The target is a (2Fe-2S) ferredoxin domain-containing protein from Acidobacteriota.

Target sequence: MTRPEKLVAHILVCAHKTCLRQGARDVAKELKQCLRENDLKRRVMLTAVDCLDQCGDGPLAVVYPDGVWYGDLEVEDARRIVEEHIIEGRVVRNRVLCMMRKEDVE

Starting nanobody, numbered sequentially along the chain: QVQLVESGGGLVQPGGSLRLSCAASGFTFSDYFMYWVRQAPGKGPEWLSHMSRVNNYTKYTDSVKGRFTISRDNAKNTLYLQMNSLKPDDTAVYYCVARKGPVDERYYWGQGTQVTVSS

Predicted structure:
Amino acid sequence: MTRPEKLVAHILVCAHKTCLRQGARDVAKELKQCLRENDLKRRVMLTAVDCLDQCGDGPLAVVYPDGVWYGDLEVEDARRIVEEHIIEGRVVRNRVLCMMRKEDVE
Amino acid sequence: QVQLVESGGGLVQPGGSLRLSCAASGFTFSDYFMYWVRQAPGKGPEWLSHMSRVNNYTKYTDSVKGRFTISRDNAKNTLYLQMNSLKPDDTAVYYCVARKGPVDERYYWGQGTQVTVSS
Repeated sequence: MTRPEKLVAHILVCAHKTCLRQGARDVAKELKQCLRENDLKRRVMLTAVDCLDQCGDGPLAVVYPDGVWYGDLEVEDARRIVEEHIIEGRVVRNRVLCMMRKEDVE
Repeated sequence: QVQLVESGGGLVQPGGSLRLSCAASGFTFSDYFMYWVRQAPGKGPEWLSHMSRVNNYTKYTDSVKGRFTISRDNAKNTLYLQMNSLKPDDTAVYYCVARKGPVDERYYWGQGTQVTVSS
């Protein structure tokens, strides 16, 4: 049972038909496998979602709460998201579509 | 709220060992990336080692690789730096540093602990 308060990240993967034609199923499968291999299923949640209104740039994934939107993903990029972004704390910059603005917290 | 307190520094002879501790409070320790940074007199800060918030991944700068080992004990909210084969060039103030996430620009620093390596 997922404990949301224990999560450090929630990865959303677009599973809209356009993204699926671009290979999103294989990207999502690799993300899931890489999270499992690194024993991250209790700290990182992966959810397939419908259209994120960016399907021309798919396959898409978004990492919250960081607010990083990734596009044009290949299967090896799924591994980079887990290893670099989640584990090492470095954004996979060559696949960034945009980064959401964050408000400062007093 | 975030507090980091280093301890374990002191005077040691070349070739000796020290173990530094960093007691963390005011945050969920397992949610933070952790670092050891040192600053020698007259030099800029040197980022020695870093540890992932999600597993035991570690990385070291070349000057300490093979001699220093970073580790964390999430049950005790404590970060460690085991320093072996110490050299006079390792003389510095050593800081424990924390960062919450990969896009968070805020780093939290401890007050530092002095390590002196000399005959």

All structures and binding changes here are computed predictions, and none has been checked by measurement.

Q: Is p.Ser52Val, in the binder's CDR2, likely to harm binding relative to the starting design?

A: Yes, it is predicted to be very harmful. Ser52 rests against target Ile87 and hydrogen-bonds to its backbone, whereas the valine variant cannot be placed reliably on the target. Valine has no hydroxyl to make that bond, and its branched shape may crowd the site. The starting design remains the incumbent, the best so far.

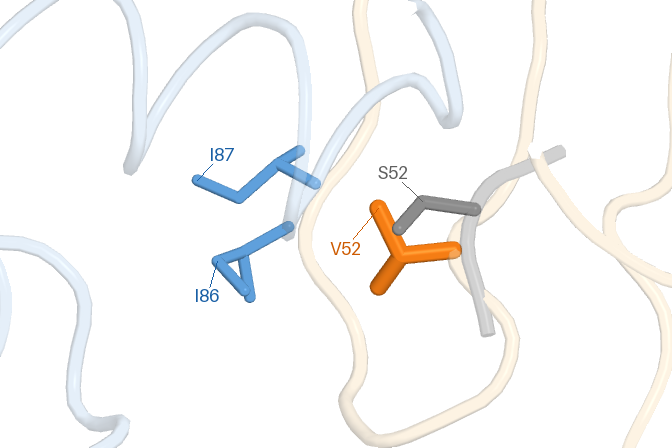
Binder edit p.Ser52Val beside target Ile86 and Ile87, with the old side chain gray, the new one orange and target residues blue. Only one of the repeated predictions is pictured each time, with dashes for its possible hydrogen bonds; only those that persist from model to model count as bonds in the text.

Q: Is p.Asn55Gly, also in CDR2, best classed as affinity-enhancing, affinity-reducing or neutral?

A: Strongly affinity-reducing, by prediction. Binder Asn55 only grazes target Asn38 and Ile87, yet with glycine no convincing complex emerges. Such faint contacts do not explain the loss; perhaps the asparagine side chain helps shape the loop.

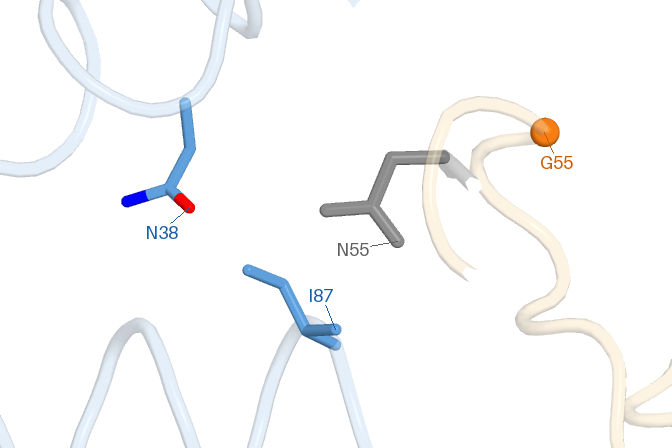
Binder edit p.Asn55Gly with target Asn38 and Ile87.

Q: Would p.Ser30Tyr, in CDR1, bind the target more weakly than the incumbent, or more strongly?

A: More strongly, the prediction says. Binder Ser30 uses only its backbone, which hydrogen-bonds to target Arg43. Tyrosine keeps that bond and also reaches target Lys6, lying against it and forming a hydrogen bond. The gain plausibly comes from a ring that suits lysine's hydrocarbon stem and a hydroxyl that offers a polar partner. This edit is carried forward.

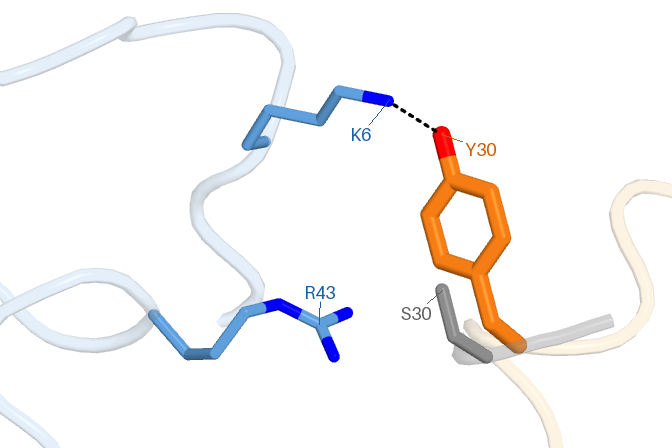
Binder edit p.Ser30Tyr with target Lys6 and Arg43.

Q: I'm curious: does p.Asn55Tyr leave the target bound more firmly than the incumbent does?

A: No, far less firmly in the model. Binder Asn55's light touch on target Asn38 and Ile87 gives way to an uncertain binding arrangement. A large ring fails here just as removing the side chain does, hinting that asparagine itself matters.

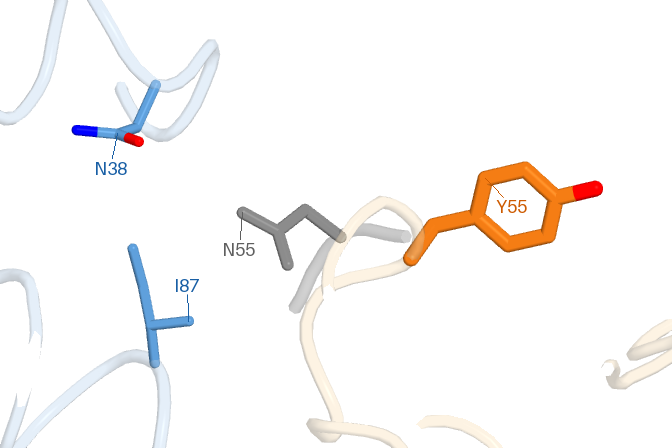
Binder edit p.Asn55Tyr with target Asn38 and Ile87.

Q: How should p.Asp104Leu, in CDR3, rank against the incumbent?

A: Far below it in predicted binding. Binder Asp104 scarcely meets target Lys102, while leucine settles against target Pro65 and Asp66, and binder Pro102 gains contact with target Val91. However, binder His50 loses its packing and hydrogen bond with target Glu88, and binder Arg99 loses its bond to the backbone of target Gly89. The new packing may come at the cost of a good fit elsewhere.

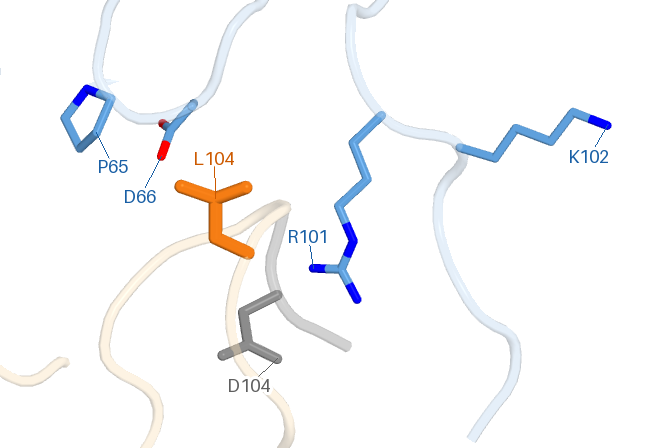
Binder edit p.Asp104Leu with target Pro65, Asp66, Arg101 and Lys102.

Q: What is your verdict on p.Tyr57Trp, in CDR2: a help, a hindrance or neither?

A: A help to predicted binding. The incumbent's Tyr57 lies against target Ile87 and Glu88 and hydrogen-bonds to the latter. Tryptophan covers both residues without that bond. Binder His50 also stops packing against target Glu88, and binder Arg99 loses its bond to target Gly89. The broader ring may fit this surface well enough to outweigh those losses. The edit joins p.Ser30Tyr in the incumbent.

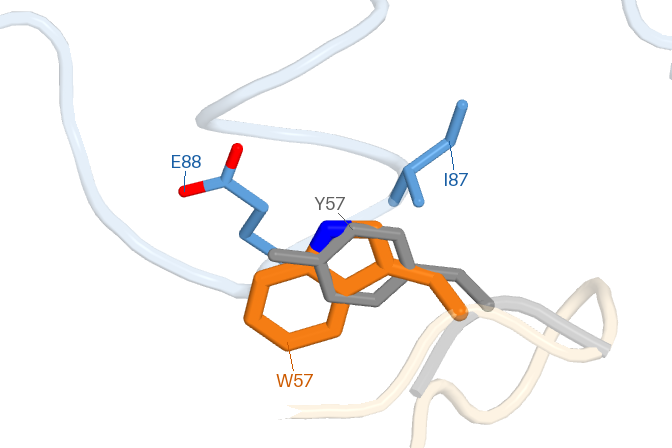
Binder edit p.Tyr57Trp with target Ile87 and Glu88.

Q: Is p.Asp31Thr, in CDR1, likely to harm binding?

A: Yes, it is expected to be harmful. Binder Asp31 forms a salt bridge with target Arg43, which uncharged threonine cannot do. Threonine leans on target Val8 instead, and binder Tyr30 loses its hydrogen bond to target Lys6. A small nonpolar contact seems a poor trade for the charge pair.

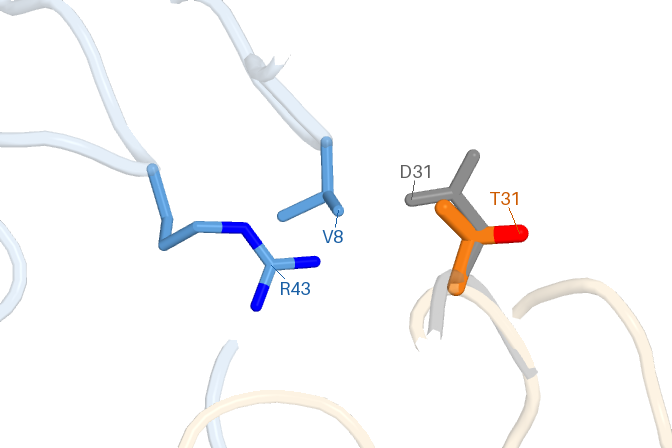
Binder edit p.Asp31Thr with target Val8 and Arg43.

Q: Would you classify p.Asp31Leu as affinity-enhancing, affinity-reducing or neutral?

A: Affinity-reducing, as computed. The salt bridge disappears again, and leucine merely brushes target Leu7, Val8 and Arg43. Binder Val54 picks up target Val8, but binder Tyr30 loses its bond to target Lys6 and its packing against Arg43. Both trials at this position suggest that the negative charge is valuable.

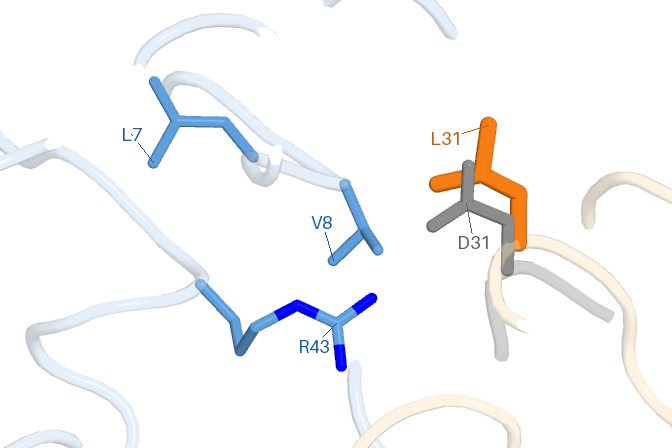
Binder edit p.Asp31Leu with target Leu7, Val8 and Arg43.

Q: Would p.Trp57Lys make binding weaker than the incumbent's, or stronger?

A: Much weaker, according to the prediction. Binder Trp57 covers target Ile87 and Glu88, but the lysine variant finds no dependable placement. Although a positive charge might seem suited to glutamate, this patch appears to prefer a broad aromatic face to a flexible chain.

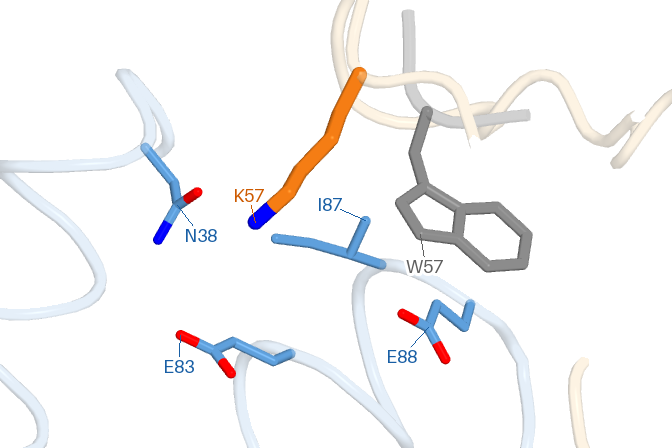
Binder edit p.Trp57Lys with target Asn38, Glu83, Ile87 and Glu88.

Q: I'd appreciate your insight: does p.Asn55Leu hold the target more firmly than the incumbent does?

A: No, the modelled hold is much less firm. Where binder Asn55 just skims target Ile87, leucine presses against target Val8, Leu40 and Arg43. Binder Arg53 gains a salt bridge to target Asp66, and binder Arg99 regains its bond to target Gly89. Meanwhile, CDR1 loses Asp31's salt bridge and Tyr30's packing with target Arg43, plus Tyr30's bond to target Lys6. As with glycine and tyrosine, replacing asparagine may disturb how the loops sit.

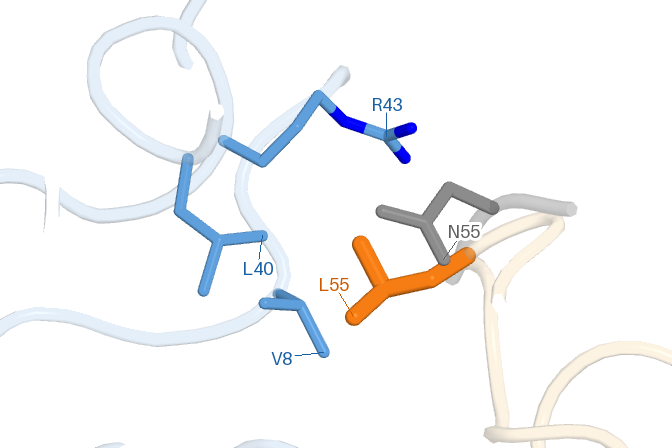
Binder edit p.Asn55Leu, with the old binder laid onto the new pose, beside target Val8, Leu40 and Arg43.

Q: Where should p.Val54Ile, in CDR2, rank against the incumbent?

A: Far below it in computed binding. Binder Val54 nestles among target Leu40, Ile86 and Ile87. Isoleucine keeps Leu40 and Ile87 and adds target Val8 and Arg43, but leaves Ile86. Binder Lys59 gains a salt bridge to target Glu88, while the backbone of binder Arg53 loses its bond to target Arg43. This hydrophobic spot may be too snug for even one more carbon.

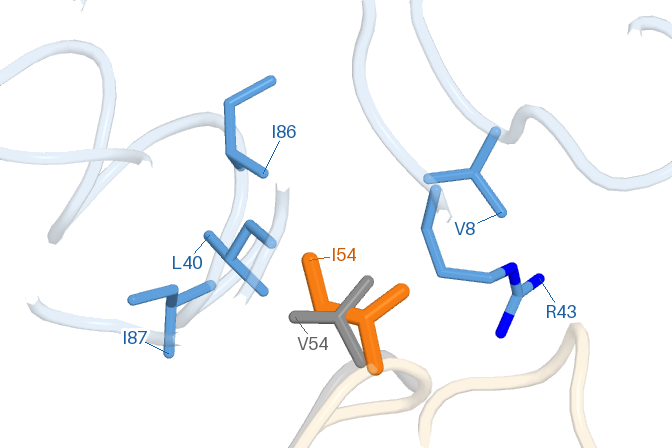
Binder edit p.Val54Ile with target Val8, Leu40, Arg43, Ile86 and Ile87.

Q: Could you give your verdict on p.Trp57Asn: a help, a hindrance or neither?

A: A large hindrance to predicted binding. Without the ring lying over target Ile87 and Glu88, no trustworthy complex is obtained. Small, polar asparagine presumably lacks the flat surface that tyrosine and tryptophan supply.

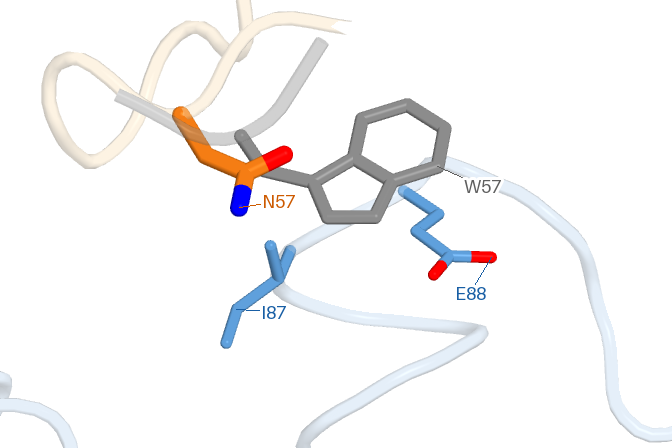
Binder edit p.Trp57Asn with target Ile87 and Glu88.

Q: Is p.Arg53Ile, in CDR2, likely to be harmful to binding?

A: Yes, harm is predicted. Binder Arg53 touches target Val8 and bonds through its backbone to target Arg43; isoleucine keeps only the Val8 contact. Binder His50, Val54 and Asn55 gain contacts with target Glu88, Val8 and Asn38, respectively. These apparently cannot offset the losses, which include binder Asp31's salt bridge and binder Tyr30's bond to target Lys6 and packing against target Arg43.

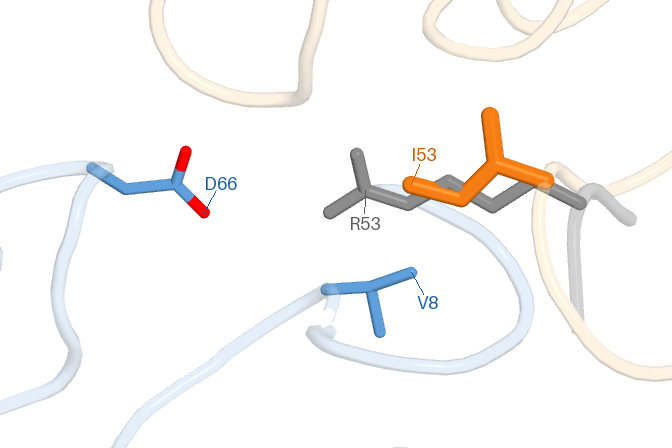
Binder edit p.Arg53Ile with target Val8 and Asp66.

Q: Does p.Arg53Tyr count as affinity-enhancing, affinity-reducing or neutral?

A: Sharply affinity-reducing, in the model. Tyrosine preserves the contact with target Val8 but loses the backbone bond to target Arg43. That bond may matter, though it cannot explain the size of the drop, since isoleucine loses it too at a smaller cost.

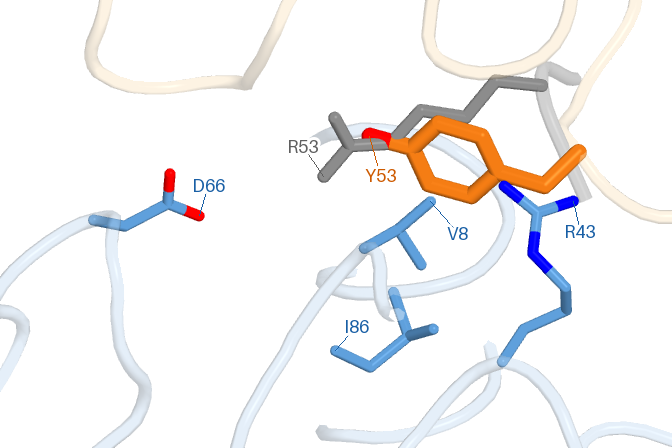
Binder edit p.Arg53Tyr with target Val8, Arg43, Asp66 and Ile86.

Q: Would p.Arg53Asn bind more weakly than the incumbent, or more strongly?

A: Far more weakly, by prediction. Asparagine gives up both the packing against target Val8 and the backbone bond, hardly reaching target Arg43 and Ile86. Binder Val54 and Pro102 gain contacts with target Val8 and Arg90, respectively, but binder Tyr30 again loses its Lys6 bond and Arg43 packing on the target. All three replacements lose the backbone bond, suggesting that arginine's side chain helps position the loop.

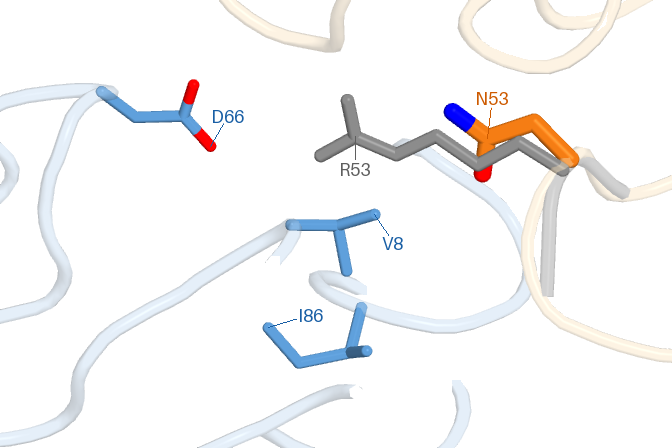
Binder edit p.Arg53Asn with target Val8, Asp66 and Ile86.

Q: I wonder, does p.Ser52Arg leave the target more firmly bound than the incumbent does?

A: No, it is expected to be far less firmly bound. Binder Ser52 fits against target Ile87 and bonds to its backbone, while the arginine variant has no credible docked position. Together with valine, this points to a site that needs a small hydrogen-bonding side chain.

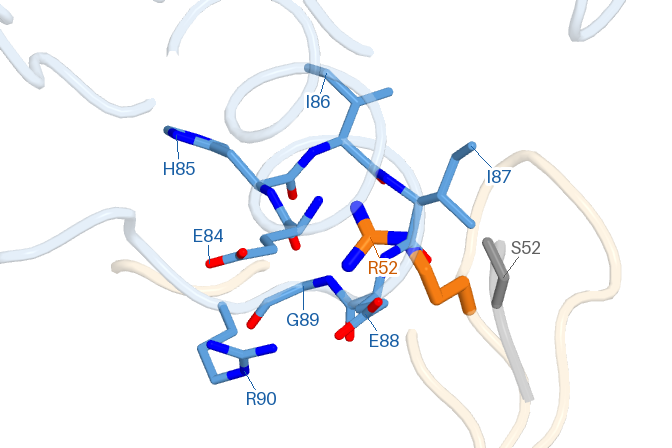
Binder edit p.Ser52Arg, with the variant laid onto the earlier design's pose, beside target residues Glu84 through Arg90.

The best design overall is p.Ser30Tyr + p.Tyr57Trp, predicted to bind far better than the start and with a confidently modelled interface.

Final sequence: QVQLVESGGGLVQPGGSLRLSCAASGFTFYDYFMYWVRQAPGKGPEWLSHMSRVNNWTKYTDSVKGRFTISRDNAKNTLYLQMNSLKPDDTAVYYCVARKGPVDERYYWGQGTQVTVSS

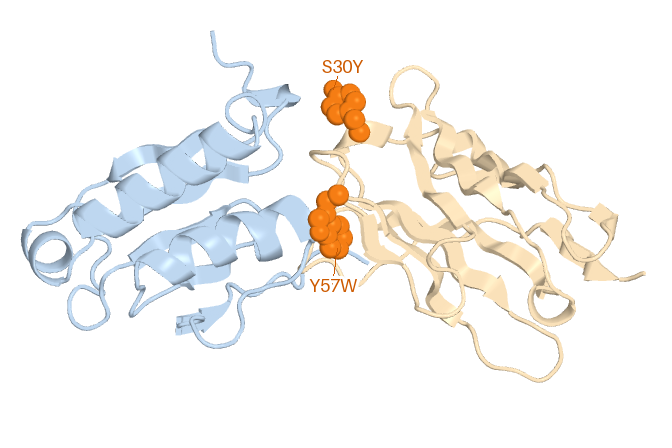
The whole final complex, with the target pale blue, the binder pale orange and the changed side chains, Tyr30 and Trp57, as orange spheres.

The predictions favor a binder that holds both the target's Ile86 to Gly89 stretch and its basic Lys6 and Arg43. In CDR1, that means tyrosine at 30 to reach the basic residues and an acid at 31 to pair with Arg43. In CDR2, it means small, polar serine at 52, arginine at 53, compact valine at 54, asparagine at 55 and a broad aromatic at 57, where tryptophan does best among those tried. Binder Phe33, His50, Pro102 and Val103 also line the interface, though no trial tests them.

The predictions argue against adding bulk at binder positions 52 or 54, removing the charge at 31 or 53, or dropping the ring at 57. They also caution against treating lightly contacting residues such as binder Asn55 and Asp104 as free to change: leucine at either makes new contacts while established polar bonds elsewhere are lost.